Client: The target is a HIT family protein from Streptococcus, with this sequence: MSECLFCQLTRASWITESEHFYVVWDIDPIQDGHMLLISKQHRQSLQALSAEEAADLLVLQQQLLEKVEQIDDWGGTLAINNGKLMDEGTHFHCHLIPRFKDDGFWDKVAPQGRNFDKESFLRDLCD

The starting minibinder is: MRVVIEDNGKPVSEVLARYLARAMLRRMRRLGLPPSANPAEIFDWGGYVYRVREVDGVYYVRRLN

Predicted starting complex, target first:
């Protein structure tokens, strides 16, 4: 807890907040205006959010996207590196990345591939 | 990843130093730049300014203010 960077950020860094989240600029933006929506409580995954936190997050996302889209021809991409994919020393956060048409964002996404067992996934999903 | 906090009398936590070093590494990989082509990066965190530079796989972190 005391070693979590996102637990230590003070209101001086916060652009805005909701009941359960605060918002800061990303220190390494993919695109200028890249924001992080960070849970006020030390949550370690999306599925660990309470129902109240999840609803609050959705409303905050809607409000921020609306404001981003009012500036020129911007849109937004929301992304969550969930659970074990989060950087060490952080806790739950959602990325909000301002984007524009034909900016090449998806064209540059080329991660290493690995088989995903779709059959097992679909079987467990229907249970 | 090897991270060294440069001693100039201004504190930097180990957790933050590693976080900033990872940010620099990601940025260099995204830009396709070798370490020698971009010797230092500046980051703002918590009201302070930090400098990170990489030399031979070692990331040196210093708070500037």
């Amino acid at each position: 807890m005391s070693e979590c960077l996102f637990c230590q950020l003070t209101r001086a860094s916060w652009i805005t907040e909701s009941e359960h989240f605060y918002v800061v600029w990303d220190i390494d933006p993919i695109q200028d205006g890249h924001m992080l929506l960070i849970s006020k409580q030390h949550r370690q995954s999306l599925q660990a959010l309470s129902a109240e936190e999840a609803a609050d997050l959705l409303v905050l996302q809607q409000q921020l996207l609306e404001k981003v889209e009012q500036i020129d021809d911007w849109g937004g991409t929301l992304a969550i590196n969930n659970g074990k994919l989060m950087d060490e020393g952080t806790h739950f956060h959602c990325h909000l990345i301002p984007r524009f048409k034909d900016d090449g964002f998806w064209d540059k996404v080329a991660p290493q591939g690995r088989n995903f067992d779709k059959e097992s996934f679909l079987r467990d999903l229907c249970d | 990843m090897r991270v060294v906090i440069e001693d100039n009398g201004k504190p930097v936590s180990e957790v933050l130093a590693r976080y900033l070093a990872r940010a620099m590494l990601r940025r260099m990989r995204r830009l396709g730049l070798p370490p020698s082509a971009n010797p230092a990066e500046i980051f703002d965190w918590g009201g302070y300014v930090y400098r990170v530079r990489e030399v031979d796989g070692v990331y040196y972190v210093r708070r500037l203010n």

Consultant: All structures and binding effects here are model predictions, so experiments might show something different.

Client: The first round is R27E+F43Y. Binder Arg27 forms a salt bridge with target Asp28 and a hydrogen bond to the backbone of target Ile27, which binder Phe43 also touches. What happens?

Consultant: Predicted affinity decreases. Tyr43 keeps the Ile27 contact, but Glu27 loses both polar interactions. Placing one negative charge beside another is the likely problem.

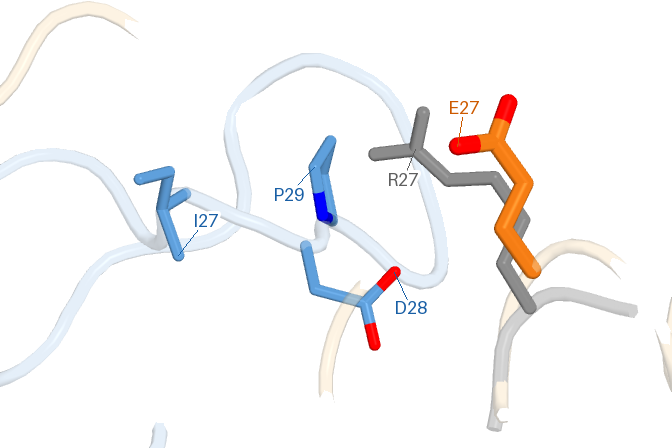
R27E near target Ile27, Asp28 and Pro29, with the old side chain gray, the new one orange and target residues blue. These views use one predicted model apiece and draw its polar contacts as dashes; only those that persist from model to model count as bonds in the text.

Client: And L16Q+R22K? Binder Leu16 rests against target Leu5, and binder Arg22 hydrogen-bonds to the backbone of target Glu88.

Consultant: This is expected to be a much weaker binder. Lys22 preserves the hydrogen bond, while Gln16 only grazes Leu5 and binder Trp45 loses target Phe6. A polar amide probably suits this hydrophobic patch poorly.

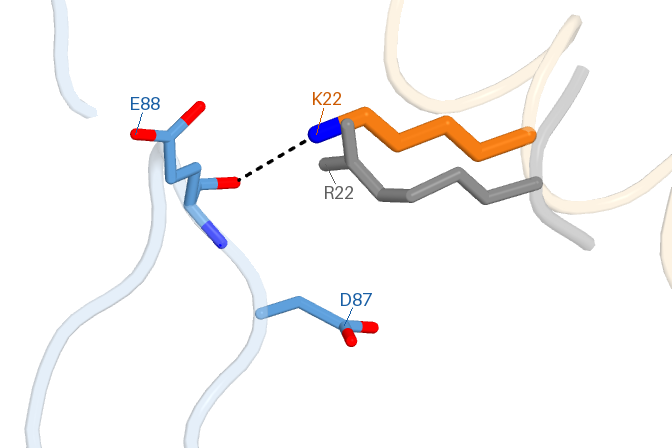
R22K with target Asp87 and Glu88.

Client: What about L20D+G46V? Binder Leu20 brushes target Ile27, and binder Gly46, in a loop, brushes target Leu9 and Ser13.

Consultant: Computed binding goes down sharply, and no reliable bound arrangement emerges. Aspartate may disrupt hydrophobic packing, or branched valine may strain the loop, but there are no contacts to judge by.

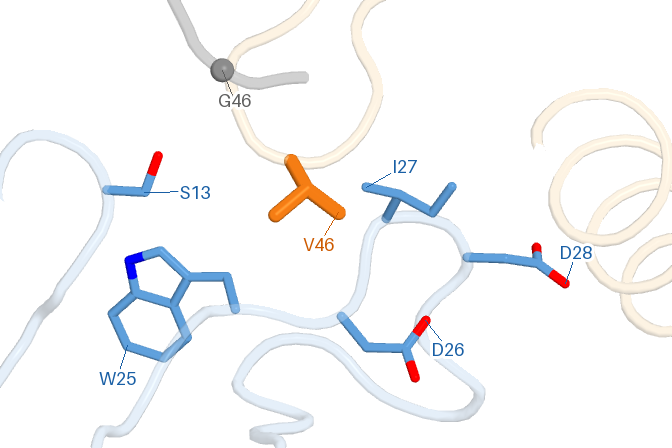
G46V overlaid on the earlier design's pose, near target Ser13, Trp25 and Ile27.

Client: Next is G46D+R62E, changing that glycine and binder Arg62, which has no lasting target contact.

Consultant: Predicted affinity is essentially unchanged, so the starting design stays. Asp46 meets target Ser13, and binder Arg22 gains a salt bridge with target Glu88, without net benefit. Glycine seems dispensable here.

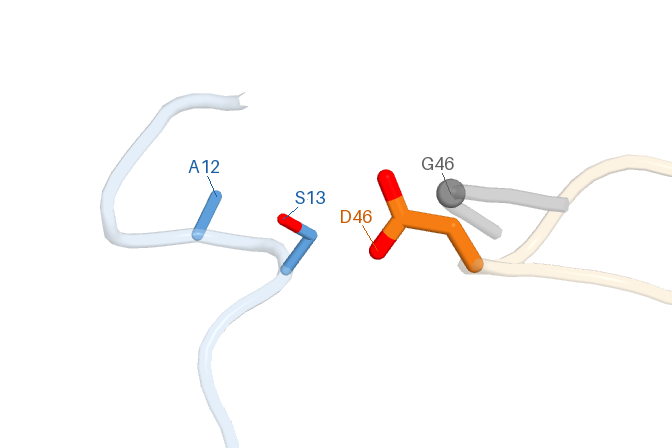
G46D beside target Ala12 and Ser13, with the old binder overlaid on the new pose.

Client: How does R2K+F43M fare? Binder Arg2 makes no regular target contact, while Phe43 lies against target Ile27.

Consultant: It is predicted to bind more tightly and becomes the best design so far. Lys2 stays out of contact and Met43 only skims Ile27, but binder Ile42, Ala23 and Trp45 gain contacts with target Ile27, Asp28 and Ser13, respectively. Flexible methionine may let its neighbors settle closer, though neither mutation is isolated.

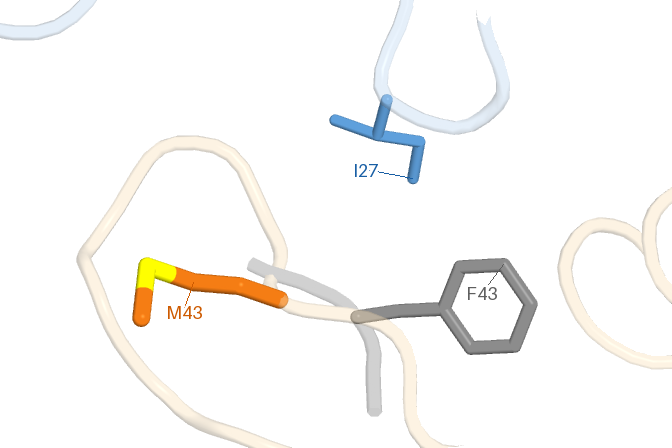
F43M with target Ile27.

Client: Building on that, what about A23S+D44N? Binder Ala23 sits against target Asp28, and binder Asp44 lightly touches target Ile27.

Consultant: The pair is predicted to impair binding greatly. Ser23 only grazes Asp28, and Asn44 remains marginal. Binder Val15, Tyr19 and Arg27 lose packing against target Gly89, Phe6 and Asp28, respectively. The helix may sit less snugly, though why is unclear.

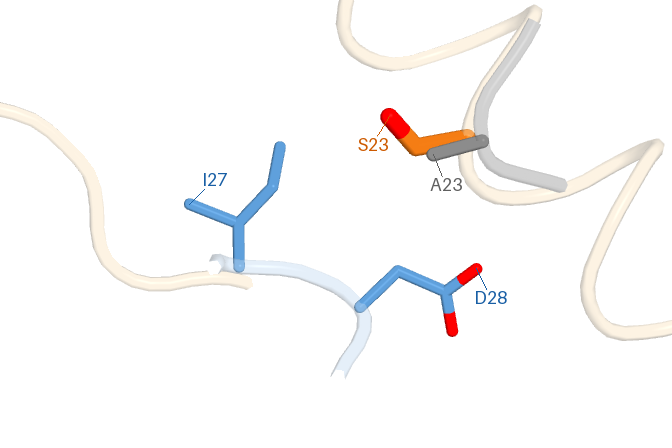
A23S near target Ile27 and Asp28.

Client: And A23S+R27Q? Both original binder residues touch target Asp28, the arginine through a salt bridge.

Consultant: Computed binding holds about level, and neither mutation is kept. Ser23 stays against Asp28, and Gln27 hydrogen-bonds to it. A neutral donor apparently can replace the charge here. Serine's tolerance also casts suspicion on D44N in the previous round.

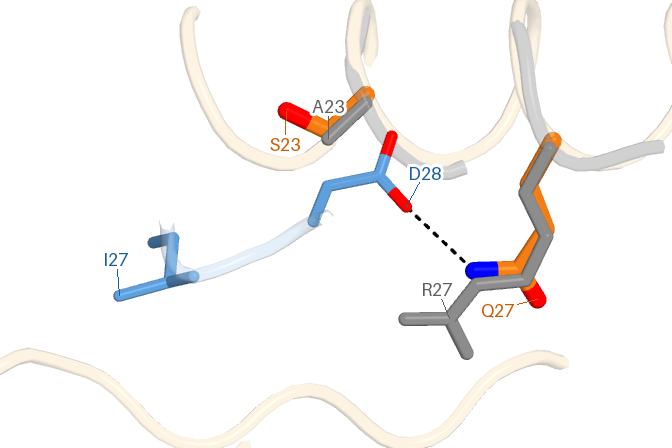
R27Q and A23S with target Ile27 and Asp28.

Client: What of A23S+R26H? Alongside Ala23's contact with target Asp28, binder Arg26 makes a salt bridge to target Asp87.

Consultant: This one is predicted to bind more weakly. Ser23 hydrogen-bonds to Asp28, but His26 scarcely reaches Asp87, and binder Arg30 loses its bridge to Asp28. Histidine, shorter and mostly neutral, is probably a poor partner for Asp87.

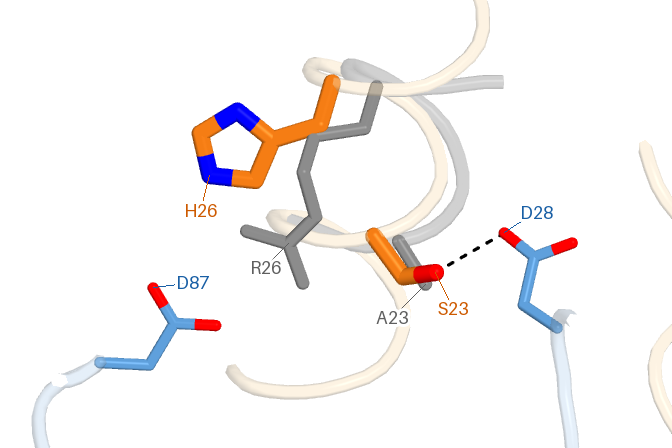
A23S and R26H with target Asp28 and Asp87.

Client: Now V15K+R30P. Binder Val15 touches target Glu3, Leu5 and Gly89, and Arg30 pairs with target Asp28.

Consultant: Predicted affinity decreases steeply. Lys15 keeps those contacts and adds a salt bridge to Glu3, but the binder shifts, the Asp28 pairing disappears and binder Trp45 leaves Leu5. Proline, lacking a backbone hydrogen-bond donor, may distort the helix.

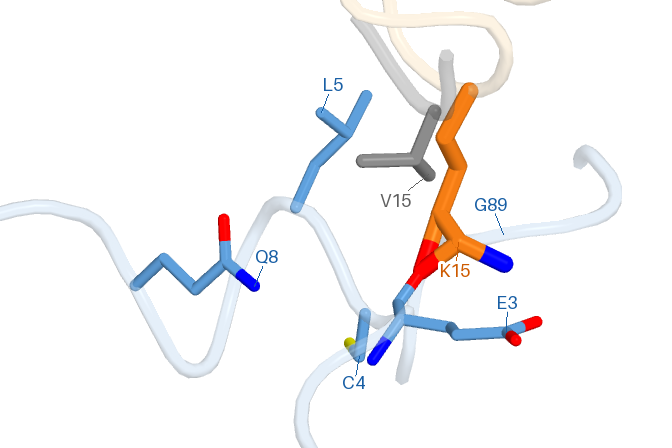
V15K near target Glu3, Leu5 and Gly89.

Client: And E14K+R30Y? Binder Glu14 has no consistent target contact, while Arg30 has that bridge to target Asp28.

Consultant: Computed binding goes down. Lys14 finds no partner, Tyr30 leans on target Lys108 instead of Asp28, and binder Tyr19 loses target Phe6. The new contact seemingly cannot repay the lost charge pair.

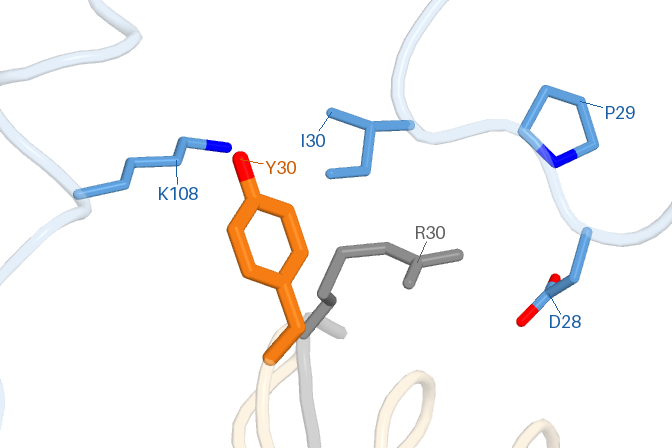
R30Y with target Asp28, Pro29, Ile30 and Lys108.

Client: What does Y19M+R26K do? Binder Tyr19 contacts target Leu5, Phe6, Ile27 and Thr90, and Arg26 pairs with target Asp87.

Consultant: The result is expected to be a far weaker binder. Lys26 retains the salt bridge, but Met19 keeps only Leu5, and binder Trp45 loses target Leu5 and Ser13. Methionine probably cannot cover the surface that the broad ring spans.

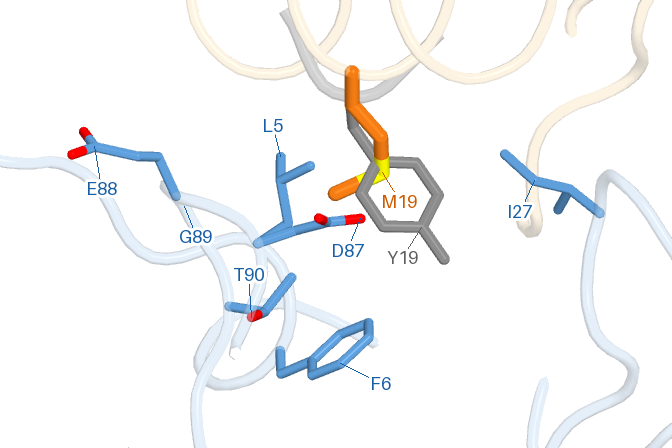
Y19M among target residues including Leu5, Phe6, Ile27 and Thr90.

Client: How about L16D+R22G? In the best design so far, binder Leu16 touches target Leu5, and Arg22 touches target Asp87.

Consultant: It is predicted to bind much more weakly. Asp16 hardly meets Leu5, and Gly22 loses contact. As with glutamine, a polar residue at 16 likely mismatches Leu5, and glycine may also loosen the helix.

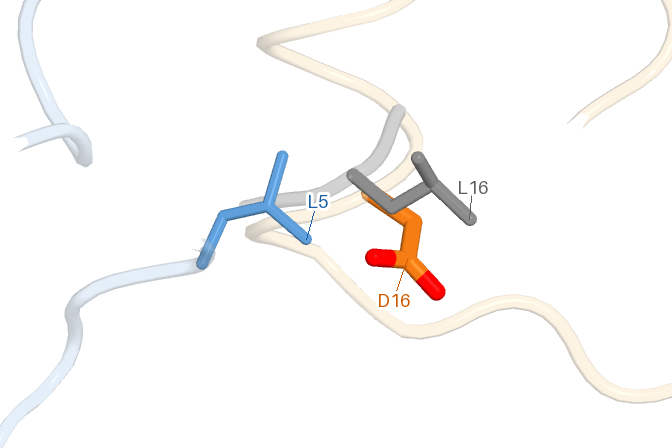
L16D beside target Leu5.

Client: Then R30Y+D44Y? Binder Arg30 bridges to target Asp28, and Asp44 just brushes target Ile27.

Consultant: Computed binding goes down drastically, with no dependable placement on the target. Tyr30 allowed a placement earlier, so replacing Asp44 may add to the damage, though contacts cannot confirm that.

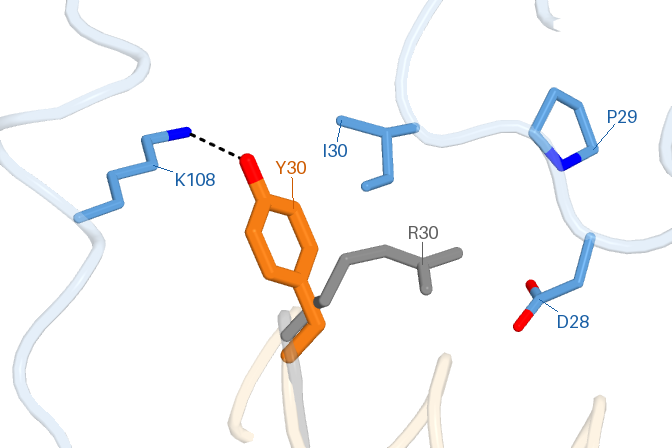
R30Y near target Asp28 and Lys108.

Client: And A23R+W45M? Binder Ala23 touches target Asp28. Binder Trp45 contacts target Leu5, Phe6, Leu9, Ser13, Val24 and Ile27, and hydrogen-bonds to the backbone of target Trp25.

Consultant: Predicted affinity decreases severely, and the binder's position becomes uncertain. Methionine lacks tryptophan's broad surface and ring NH, a plausible cause, but arginine could also crowd position 23.

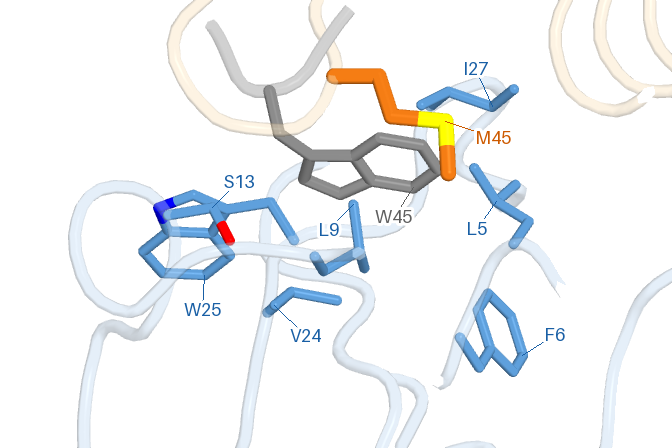
W45M among target residues including Leu5, Phe6, Leu9, Trp25 and Ile27.

Client: What about N38H+V52I? Neither binder Asn38, in a loop, nor Val52, in a strand, regularly touches the target.

Consultant: These mutations are predicted to improve binding, giving a new best design so far. Neither new residue makes lasting target contact, so the interface doesn't explain the gain. They might steady the binder's fold.

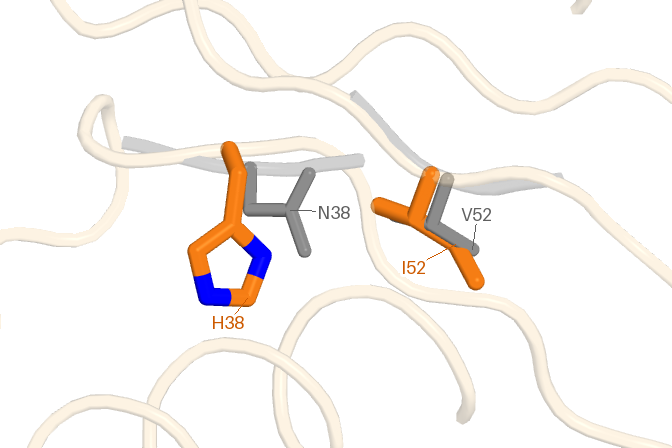
N38H and V52I, with no target residue close enough to draw.

Client: From there, how does Y19G+M43F fare? Binder Tyr19 still contacts target Leu5, Phe6, Ile27 and Thr90, and Met43 skims Ile27.

Consultant: Computed binding goes down heavily, so both are dropped. Phe43 meets target Asp28, but Gly19 only grazes Leu5, and binder Val15, Arg22 and Ala23 each lose a contact. Removing the ring probably leaves a gap, echoing the methionine variant.

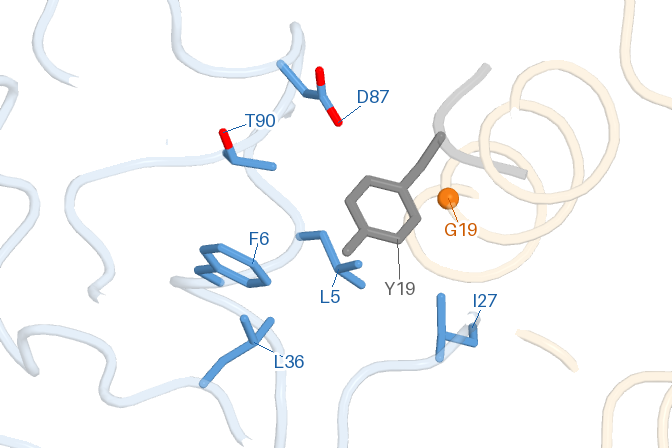
Y19G among target residues including Leu5, Phe6, Ile27 and Thr90.

Client: Which design is best overall?

Consultant: The one carrying R2K+F43M+N38H+V52I, expected to be a much stronger binder than the start: MKVVIEDNGKPVSEVLARYLARAMLRRMRRLGLPPSAHPAEIMDWGGYVYRIREVDGVYYVRRLN

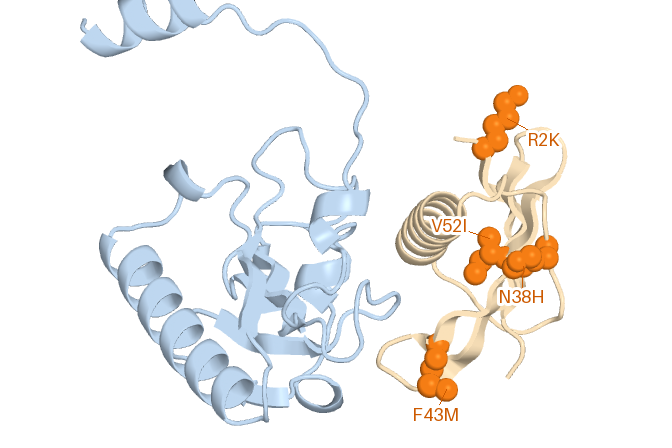
The final complex, with the target pale blue, the binder pale orange and side chains that differ from the start as orange spheres.

Client: So what does this target want from a binder?

Consultant: The predictions favor covering its hydrophobic patch around Leu5, Phe6, Leu9 and Ile27 with large aromatics, binder Tyr19 and Trp45, supported by nonpolar Val15, Leu16 and Ile42. Flexible methionine at binder position 43 accompanies a predicted gain, and position 23 appears to suit a small residue.

They also favor positive side chains facing the target's acids: binder Arg26 for Asp87, and Arg27 and Arg30 for Asp28, although glutamine seems tolerable at 27.

With the caveat that every mutation came paired, they argue against polar residues at binder position 16, shrinking 19 or 45, negative charge at 27, replacing Arg30 or Asp44, and putting glycine or proline into the contact helix.